The target is a 4'-phosphopantetheinyl transferase superfamily protein from Actinomycetota: MRDVLARTPGMIDRLFCSGEQAYAETSADPARPYAARFAAKEAVLKSLGLGLGGMRFTEIEVVRFADGHPELVLHGEAADVAKTHGAGRFLISLSHTDTLAQAMVVALAS

The starting binder is an antibody Fv with a heavy chain (HC) and a light chain (LC): VH: QVQLVQSGAEVKKPGSSVKVSCKASGGTLSEHFVSWVRQAPGQGLEWMGRILQIFGSINYAQKFQGRVTITADKSTSTAYMELSSLRSEDTAVYYCARSDFWDLLIDENKEYWGQGTLVTVSS VL: DIQMTQSPSSVSASVGDRVTITCRASQGIGRNLAWYQQTPGKAPKLLIYAASNLASGVPSRFSGSGSGTDFTLTISSLQPEDFATYYCQQLLSDLLTFGPGTKVDIK

Structure prediction before any mutation:
């Protein structure tokens, strides 16, 4: 797993902002938090009827608070796109199995 | 140099399933997008779906949702596409391709295609 | 779904000609567009990504332009190996839809 991540540093920088990378790299297995965050970004796009080109992935940030709960923060153009599609905020739930990471996202008007 | 080698041609009966393999040599698949595209005789290209194995991300074209299953085996650097409930209109050449379309938006892309697998569905 | 159309469906041209192919998306896709070349009996080959960027190893006679809904592929001086079918593909939605293709034949 770490060998794969080492071979793909350009992909990580394109998909994850610095805060997400900092969080993921504290894990013994960074691929798990990266997979969960990728799933969350996909779920945000799907909730708005958009595909992978609909927002810059680094502008869809999964933030972990001190109590451990995750939230979604949209930045820059991604925030503007979300507003245009009627979404003011997003609720997020993260889960995983041994082989898959999953995210559920609900878009809310406010 | 990366090469994608697909399994051989198949002849199938309507209602059956086919599973096409795509093996990488000289490289890996797990950290790359692997897409499946088909082309019926004399017709255009039709995107079927893709997998990004490292993140467990799989997407299917709506037309094939429910009939197509795309998987990959990291240990053998092999991706698979299985199409069920075959009909005569599923007769086509099926291609796999490795590309990183996020790199298409930012960096120079390197894209590799398999040689294609003819699947013939006939009664 | 985002539908893609291409024009013309075919064109007859001579070596040295300038060939222009257009692609239109049913809704705005920004610059999320690729162009592919396919010669008969072979797998498709990526030519252009992000609407205007040449893929590795693609000759400079190929160029792409456009954004939003209207896109153009141009071959500035057609060569014998360029007689092929050309497809656009949108990359905005989950469906990654191809256009129907434009065949470039020898005149």
């Amino acid at each position: 797993m770490r060998d794969v991540l080492a071979r793909t540093p350009g992909m990580i920088d394109r998909l994850f902002c610095s805060g997400e990378q900092a969080y993921a790299e504290t894990s013994a297995d960074p691929a798990r938090p990266y997979a969960a965050r990728f799933a969350a970004k996909e779920a945000v796009l799907k909730s708005l009827g958009l595909g992978l080109g609909g927002m810059r992935f680094t502008e869809i940030e999964v933030v972990r608070f001190a109590d451990g709960h995750p939230e979604l923060v949209l930045h820059g153009e991604a925030a503007d796109v979300a507003k245009t599609h009627g979404a003011g905020r997003f609720l997020i739930s993260l889960s995983h199995t041994d082989t898959l990471a999953q995210a559920m996202v609900v878009a809310l008007a406010s | 140099q990366v090469q994608l080698v697909q399994s051989g041609a198949e002849v199938k009966k309507p209602g059956s399933s086919v599973k096409v393999s795509c093996k990488a040599s000289g490289g890996t698949l797990s950290e790359h997008f692997v897409s499946w595209v088909r082309q019926a005789p004399g017709q255009g290209l039709e995107w079927m779906g893709r997998i990004l194995q490292i993140f467990g991300s799989i997407n299917y074209a709506q037309k094939f949702q429910g009939r197509v299953t795309i998987t990959a085996d990291k240990s053998t650097s092999t991706a698979y596409m299985e199409l069920s409930s075959l009909r005569s209109e599923d007769t086509a050449v099926y291609y796999c391709a490795r590309s990183d379309f996020w790199d298409l938006l930012i960096d120079e892309n390197k894209e590799y295609w398999g040689q294609g697998t003819l699947v013939t569905v006939s009664s | 779904d985002i539908q893609m159309t291409q024009s013309p469906s075919s064109v007859s041209a001579s070596v040295g000609d300038r060939v222009t192919i257009t692609c239109r998306a049913s809704q705005g896709i920004g610059r999320n567009l690729a162009w592919y070349q396919q010669t008969p009996g072979k797998a498709p080959k990526l030519l252009i990504y992000a609407a205007s960027n040449l893929a590795s190893g693609v000759p400079s006679r190929f160029s792409g332009s456009g954004s939003g809904t209207d896109f153009t592929l141009t071959i500035s001086s057609l060569q014998p190996e360029d007689f092929a079918t050309y497809y656009c593909q949108q990359l905005l939605s989950d469906l990654l839809t191809f256009g129907p293709g434009t065949k470039v034949d020898i005149k």

Residues are numbered sequentially along each chain, and those without an HC or LC label belong to the target. All structures and binding effects here are computed, not measured.

The site spans helices and loops. HC CDR-H2 meets a hydrophobic patch around target Met11, Phe16, Tyr34 and Phe38, with charged Arg7, Arg14 and Glu42 nearby. The LC faces a glycine-rich target loop running from Leu50 to Gly54. Each variant is built on, and compared with, the incumbent, the best design so far.

## Variant 1: HC Ser30Asp + Phe55Tyr

HC Ser30 grazes Val4, while HC Phe55 nestles among Met11, Phe16, Tyr34, Ala35 and Phe38. The variant ranks far lower and cannot be placed reliably on the target. Burying a tyrosine hydroxyl without a partner may be costly, though the new aspartate could also contribute.

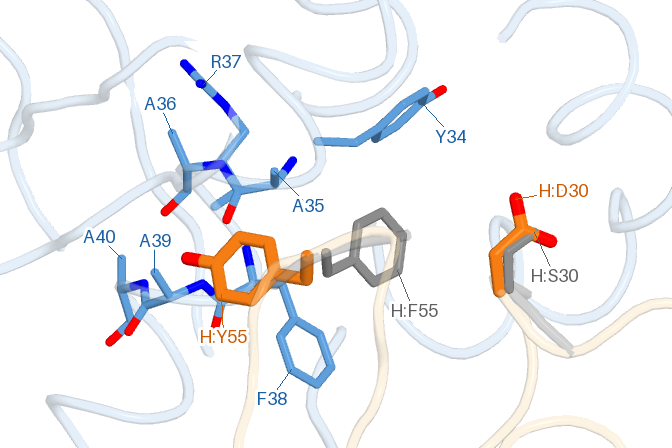
HC Ser30Asp + Phe55Tyr is laid onto the incumbent's pose near Tyr34, Ala35 and Phe38, with old side chains gray, new ones orange and target residues blue. These views use one predicted model apiece and draw its polar contacts as dashes; a bond that most other predictions lack is treated as absent in the text.

## Variant 2: HC Ile106Val

HC Ile106, in CDR-H3, has no lasting target contact. Shortening it is predicted to weaken binding. The valine brushes Arg14, and neighboring HC Asp107 loses its salt bridge to that arginine, suggesting an indirect effect through loop shape.

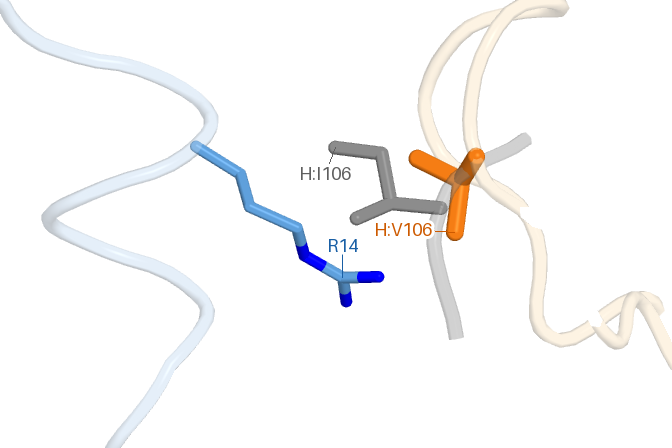
HC Ile106Val is shown with target Arg14.

## Variant 3: HC Thr28Val + Phe55Tyr + LC Leu91Phe

HC Thr28 and LC Leu91 skim Arg7 and Gly53 respectively, and HC Phe55 occupies the hydrophobic patch. Predicted binding is much weaker, with no trustworthy pose. The tyrosine shared with variant 1 is the natural suspect, although neither variant isolates it.

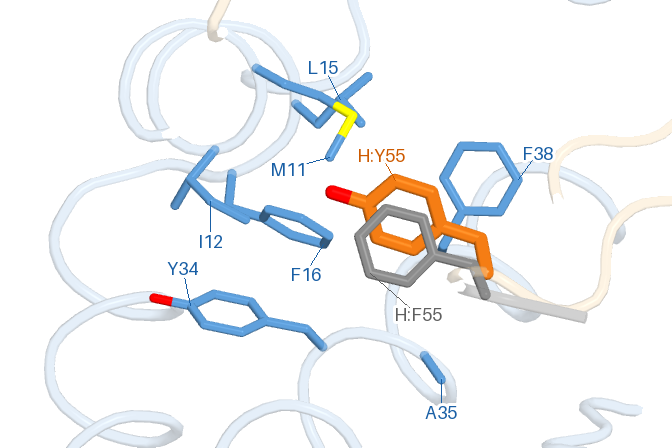
HC Phe55Tyr is overlaid on the incumbent's pose beside Met11, Phe16, Tyr34 and Phe38.

## Variant 4: HC Ser57Lys + Ile106Tyr + Asp107His

HC Ser57 rests against Phe38 and hydrogen-bonds to Glu42, HC Ile106 makes no regular contact, and HC Asp107 pairs with Arg14. This combination ranks far lower, and its placement is uncertain. Lysine may be too long for the serine's space, and histidine gives up the charge that complements Arg14.

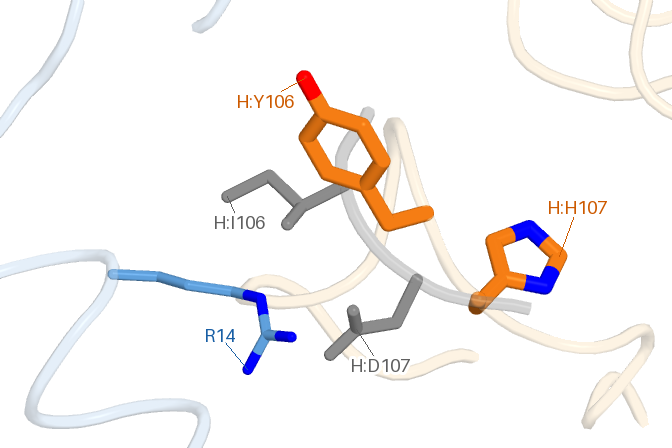
HC Ile106Tyr + Asp107His is superimposed on the incumbent's pose near Arg14.

## Variant 5: HC Arg50Ser + Phe55Pro + Asp107Gln

HC Arg50 forms a salt bridge with Glu42 and leans on Leu52, HC Phe55 fills the patch, and HC Asp107 pairs with Arg14. The change is predicted to weaken binding severely. No dependable pose emerges, plausibly because charge pairing and aromatic packing are removed together.

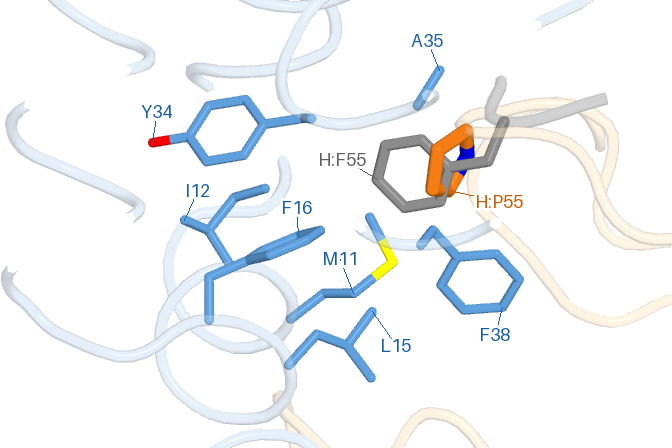
HC Phe55Pro is laid onto the incumbent's pose among Met11, Phe16, Tyr34 and Phe38.

## Variant 6: LC Asp94Phe

LC Asp94, in CDR-L3, makes only glancing contact with Lys46, Leu50, Gly51 and Leu52. The mutation is predicted to strengthen binding, and this variant becomes the incumbent. The ring settles against Lys46 and Leu50, probably suiting their hydrocarbon portions better than a carboxylate does. The gain comes despite loss of the HC Asp107 salt bridge to Arg14.

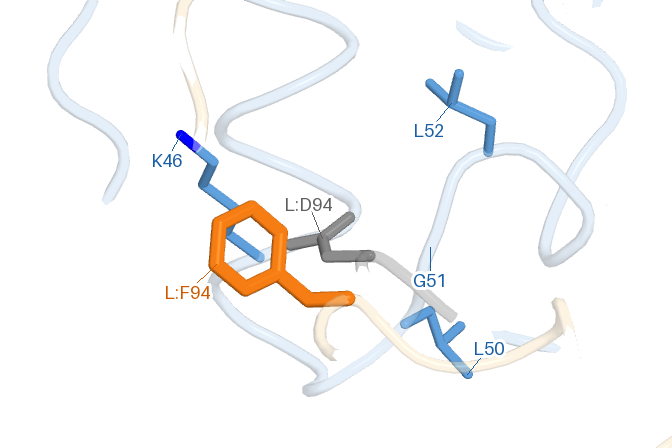
LC Asp94Phe is shown with Lys46, Leu50, Gly51 and Leu52.

## Variant 7: HC Glu31Asp + Ile54Thr + Gly56Asp

HC Glu31 lies against Val4 and Thr8 and forms a salt bridge with Arg7. HC Ile54 covers Met1, Val4 and Leu5, while HC Gly56 has no stable contact. The variant ranks lower. HC Asp31 and Thr54 retain only Val4, and HC Asp56 grazes Thr99 and Leu100. HC Phe55 also loses Tyr34, and HC Ile106 loses a contact it has picked up with Arg14. The shorter side chains at HC 31 and 54 seem to lack reach.

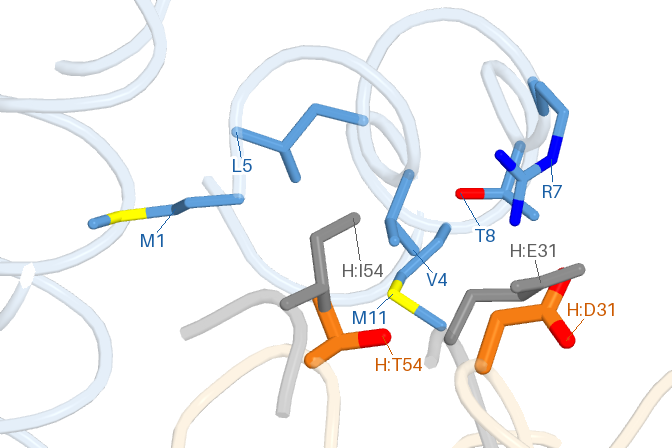
HC Glu31Asp + Ile54Thr is shown with Met1, Val4, Leu5, Arg7 and Thr8.

## Variant 8: HC Phe33Trp + Ile54Leu + LC Phe94Ile

HC Phe33 contacts Leu52, HC Ile54 covers Met1, Val4 and Leu5, and LC Phe94 meets Lys46 and Leu50. Although all stay hydrophobic, the design ranks far lower. HC Trp33 keeps Leu52, HC Leu54 trades Leu5 for Met11, and LC Ile94 trades Leu50 for Gly51. Shape may matter, but these modest shifts do not explain so large a drop.

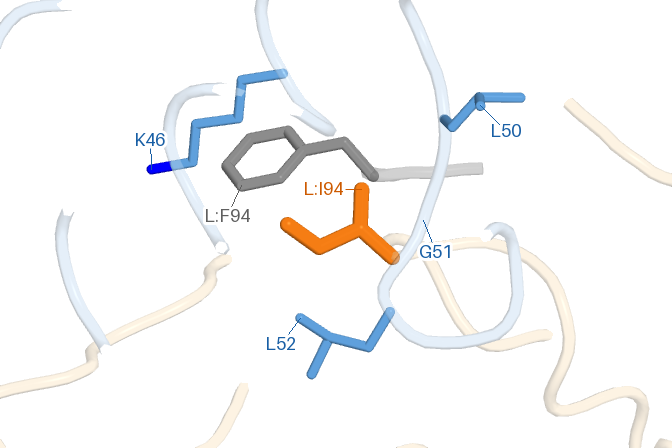
LC Phe94Ile is shown beside Lys46, Leu50, Gly51 and Leu52.

## Variant 9: HC Arg50Lys + Phe55Leu

In the incumbent, HC Arg50 leans on Leu52, and HC Phe55 reaches Leu15 as well as its original partners. Modelled binding weakens sharply. HC Lys50 scarcely reaches Leu52, and HC Leu55 keeps only Tyr34 and Phe38. Leucine appears too small to fill the patch, though the lysine may share the cost.

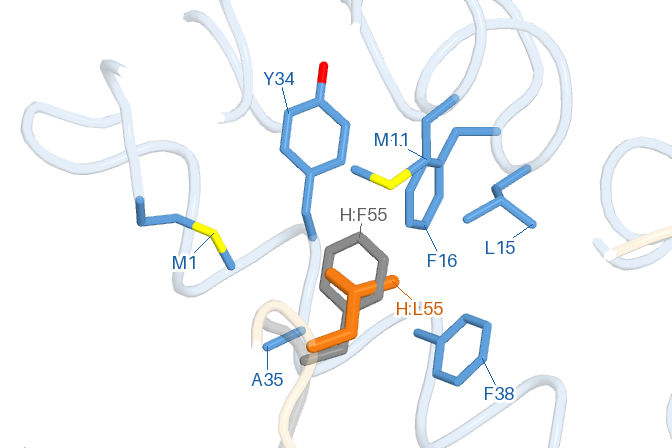
HC Phe55Leu is shown with Met11, Leu15, Phe16, Tyr34, Ala35 and Phe38.

## Variant 10: HC Phe55Thr + Ile106Glu + LC Asn32Thr

HC Phe55 sits in the patch, HC Ile106 against Arg14, and LC Asn32 against Gly53. The result ranks far lower and has no reliable bound arrangement. A small, polar threonine at HC 55 would probably leave the patch unfilled, but the other mutations cannot be excluded.

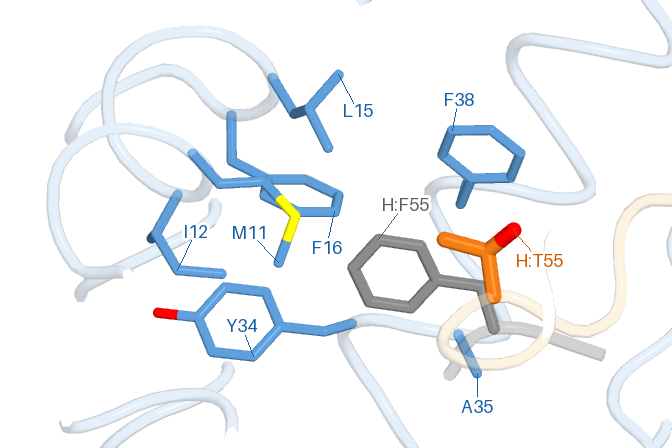
HC Phe55Thr is overlaid on the incumbent's pose near Met11, Phe16, Tyr34 and Phe38.

## Variant 11: LC Leu92Trp + Ser93Gly

LC Leu92 contacts Leu50 and makes a backbone hydrogen bond with Gly51, while LC Ser93 brushes both. The pair is predicted to strengthen binding and joins the incumbent.

LC Trp92 spreads across Leu50, Gly51, Gly53 and Gly54. Its backbone hydrogen-bonds to those of Leu52 and Gly53, and its side chain also bonds to the Gly53 backbone. Glycines leave their main chain exposed, which likely suits a flat indole with an NH donor. LC Gly93 makes little contact but may let the loop adjust. Meanwhile, HC Phe33 and Arg50 lose their packing against Leu52, and HC Ile54 loses Val4.

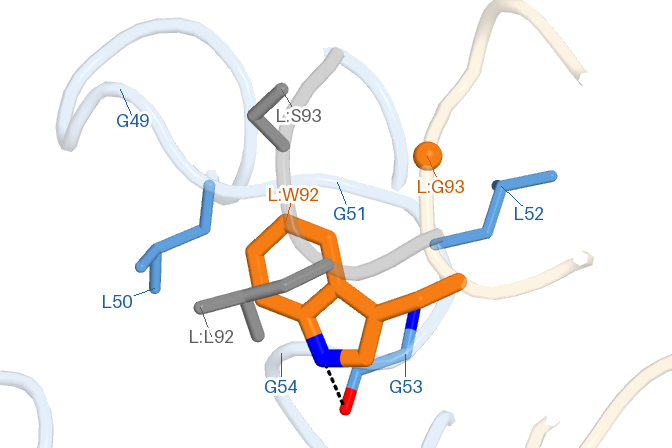
LC Leu92Trp + Ser93Gly is shown along the target loop from Gly49 to Gly54.

## Variant 12: HC Phe101Tyr + Leu105Val

HC Phe101 has no persistent contact, and HC Leu105 rests against Arg14. Predicted binding is essentially unchanged, so the incumbent stays. HC Tyr101 finds no partner and HC Val105 only skims Arg14, suggesting that the leucine contact contributes little.

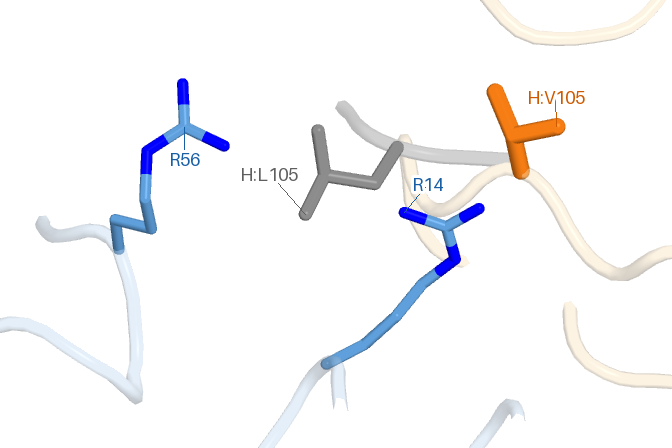
HC Leu105Val is shown with Arg14 and Arg56.

## Variant 13: HC Gln53Pro

HC Gln53 lies in CDR-H2 without engaging the target. The variant ranks about level and is not kept. Proline makes no steady contact either, although HC Ile54 regains Val4. The loop apparently tolerates a more rigid backbone here.

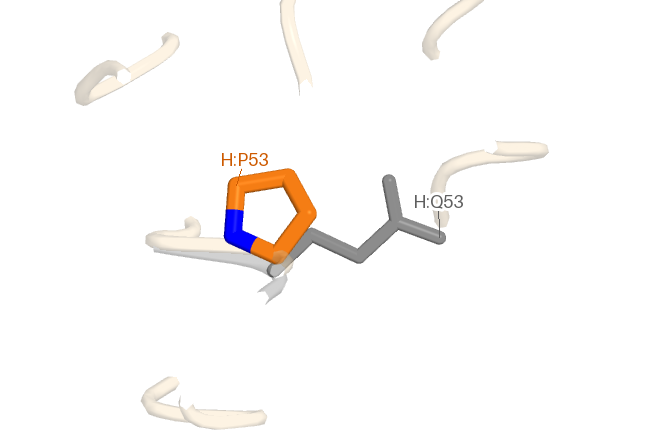
HC Gln53Pro is shown with no target residue close enough to draw.

## Variant 14: LC Trp92Asn

LC Trp92 covers the glycine-rich loop and hydrogen-bonds to its backbone. Replacing it is predicted to weaken binding. Asparagine holds only a backbone hydrogen bond with Gly51, and contacts gained by HC Ile54 and LC Phe94 do not compensate. Because LC Gly93 is retained, this isolates the value of the tryptophan.

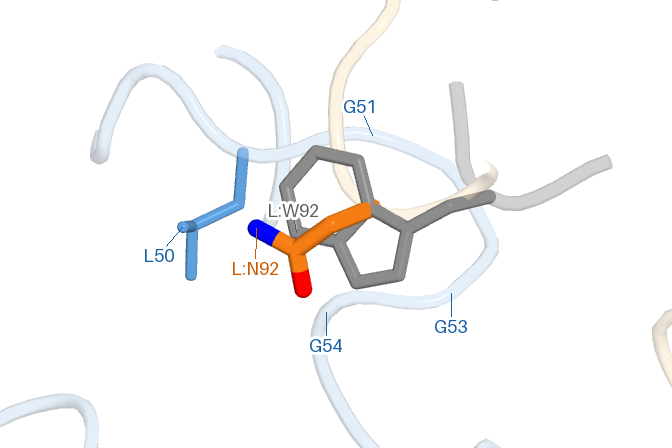
LC Trp92Asn is shown with Leu50, Gly51, Gly53 and Gly54.

## Variant 15: LC Trp92His + Phe94His

LC Trp92 lies along the loop, and LC Phe94 now contacts Glu42, Leu45, Lys46, Gly51 and Leu52. The histidine pair ranks lower. LC His92 keeps Leu50 and bonds to the Gly51 backbone, while LC His94 makes only light contacts. Smaller, more polar rings seem to cover this surface poorly, even though HC Arg50 recovers its Glu42 salt bridge.

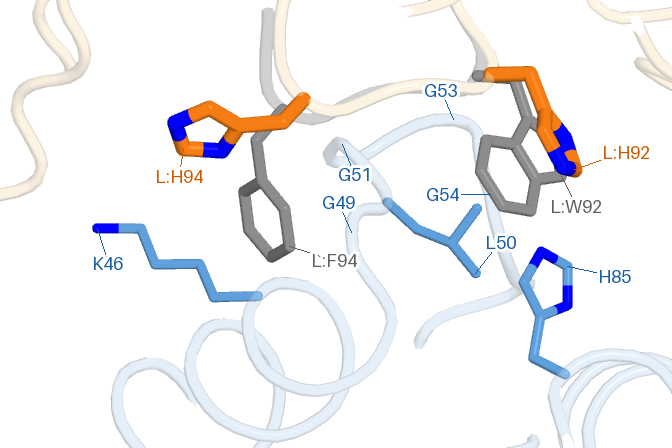
LC Trp92His + Phe94His is shown near Lys46, Leu50, Gly51 and Gly53, with the incumbent laid onto the new pose.

## Variant 16: HC Glu31Asp + LC Phe94Trp

HC Glu31 contacts Val4 and Thr8 and pairs with Arg7, while LC Phe94 lies between the Glu42 helix and the loop. Binding is predicted to weaken greatly. As in variant 7, HC Asp31 lacks the salt bridge. LC Trp94 keeps the phenylalanine's partners and adds a hydrogen bond to the Leu50 backbone, but LC Trp92 loses its side-chain bond to Gly53, and HC Trp102 loses Leu52. The larger ring may disturb its neighbors, though the two mutations' costs cannot be separated.

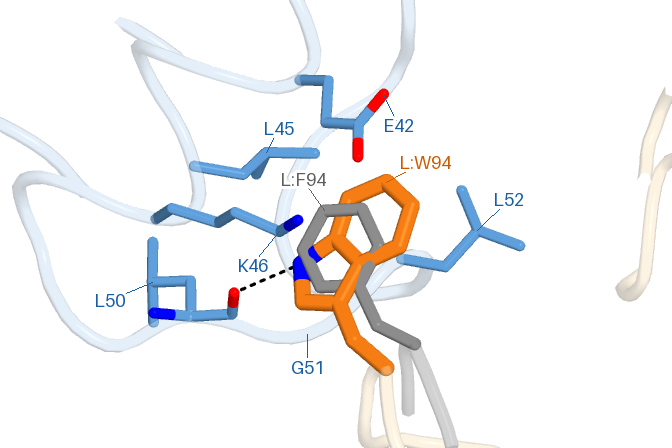
LC Phe94Trp is shown with Glu42, Leu45, Lys46, Leu50, Gly51 and Leu52.

## Variant 17: HC Arg50Tyr + Gln53Pro + Leu105Glu

By now HC Arg50 only grazes Leu52, HC Gln53 remains uninvolved, and HC Leu105 rests against Arg14. This variant ranks higher and takes over as incumbent.

HC Tyr50 packs against Leu52, HC Pro53 makes no steady contact, and HC Glu105 brushes Arg56. HC Phe101 replaces HC Trp102 against Leu52, HC Ile54 regains Val4, and HC Asn59 hydrogen-bonds to Lys46. Since the proline alone made little difference, better coverage of Leu52 or an acid near Arg56 may explain the gain, but neither is isolated.

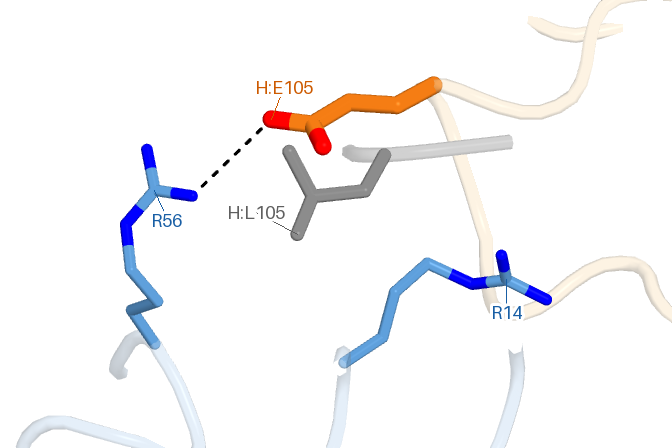
HC Leu105Glu is shown with Arg14 and Arg56.

## Variant 18: HC Phe55Asp + LC Phe94Ser

HC Phe55 fills the hydrophobic patch, and LC Phe94 spans Glu42, Leu45, Lys46, Gly51 and Leu52. Exchanging both is predicted to weaken binding drastically, leaving no credible pose. Small polar groups probably cannot replace the rings, and a buried charge at HC 55 would be especially costly.

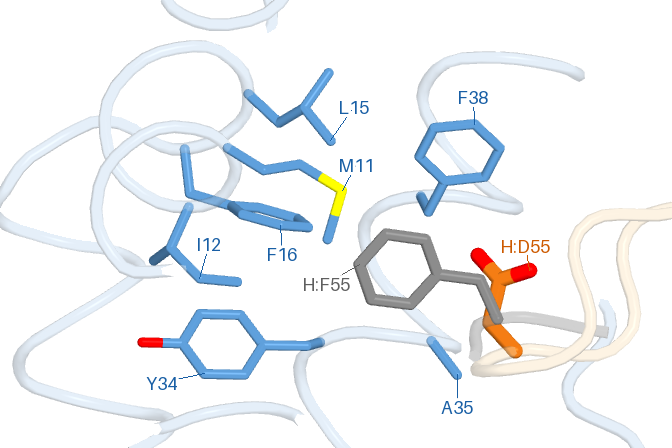
HC Phe55Asp is laid onto the incumbent's pose among Met11, Phe16, Tyr34 and Phe38.

## The final design

The best design is variant 17, carrying HC Arg50Tyr + Gln53Pro + Leu105Glu and LC Leu92Trp + Ser93Gly + Asp94Phe. It ranks far higher than the start, and its interface is predicted with confidence.

Its sequence is: VH: QVQLVQSGAEVKKPGSSVKVSCKASGGTLSEHFVSWVRQAPGQGLEWMGYILPIFGSINYAQKFQGRVTITADKSTSTAYMELSSLRSEDTAVYYCARSDFWDLEIDENKEYWGQGTLVTVSS VL: DIQMTQSPSSVSASVGDRVTITCRASQGIGRNLAWYQQTPGKAPKLLIYAASNLASGVPSRFSGSGSGTDFTLTISSLQPEDFATYYCQQLWGFLLTFGPGTKVDIK

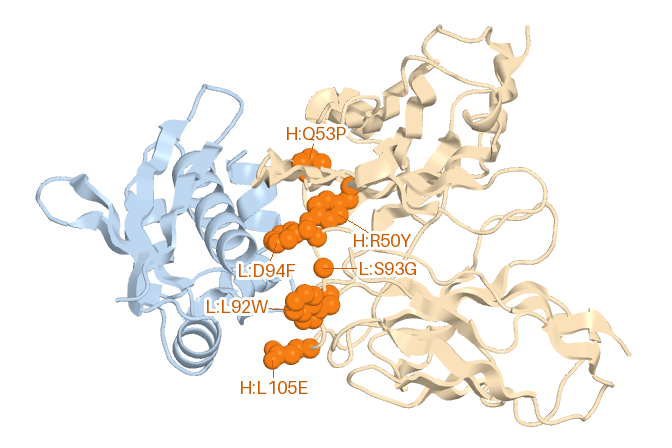
The final complex shows the target in pale blue and the binder in pale orange, with side chains that differ from the start as orange spheres.

## What this target wants

The predictions favor well-fitted aromatic side chains. Phenylalanine at HC 55 fills the patch around Met11, Phe16, Tyr34 and Phe38, and every variant replacing it ranks far lower, though always with other mutations present. Tryptophan at LC 92 supplies a broad face and a hydrogen-bond donor for the glycine-rich loop. Phenylalanine at LC 94 fits beside Leu45 and Lys46, while HC Tyr50 and Phe101 cover Leu52.

Around this core, the preferred model keeps HC Ile54 against Val4 and Leu5, and HC Trp102 against Met11, Arg14 and Leu15. Polar partners complete it: HC Glu31 with Arg7, HC Asp103 with Arg14, HC Ser57 with Glu42, and HC Asn59 with Lys46.

The predictions argue against small or polar replacements at HC 55, LC 92 and LC 94, and against shortening HC Glu31. They also caution against assuming that a similar or larger ring will fit, as variants with HC Tyr55 or LC Trp94 suggest.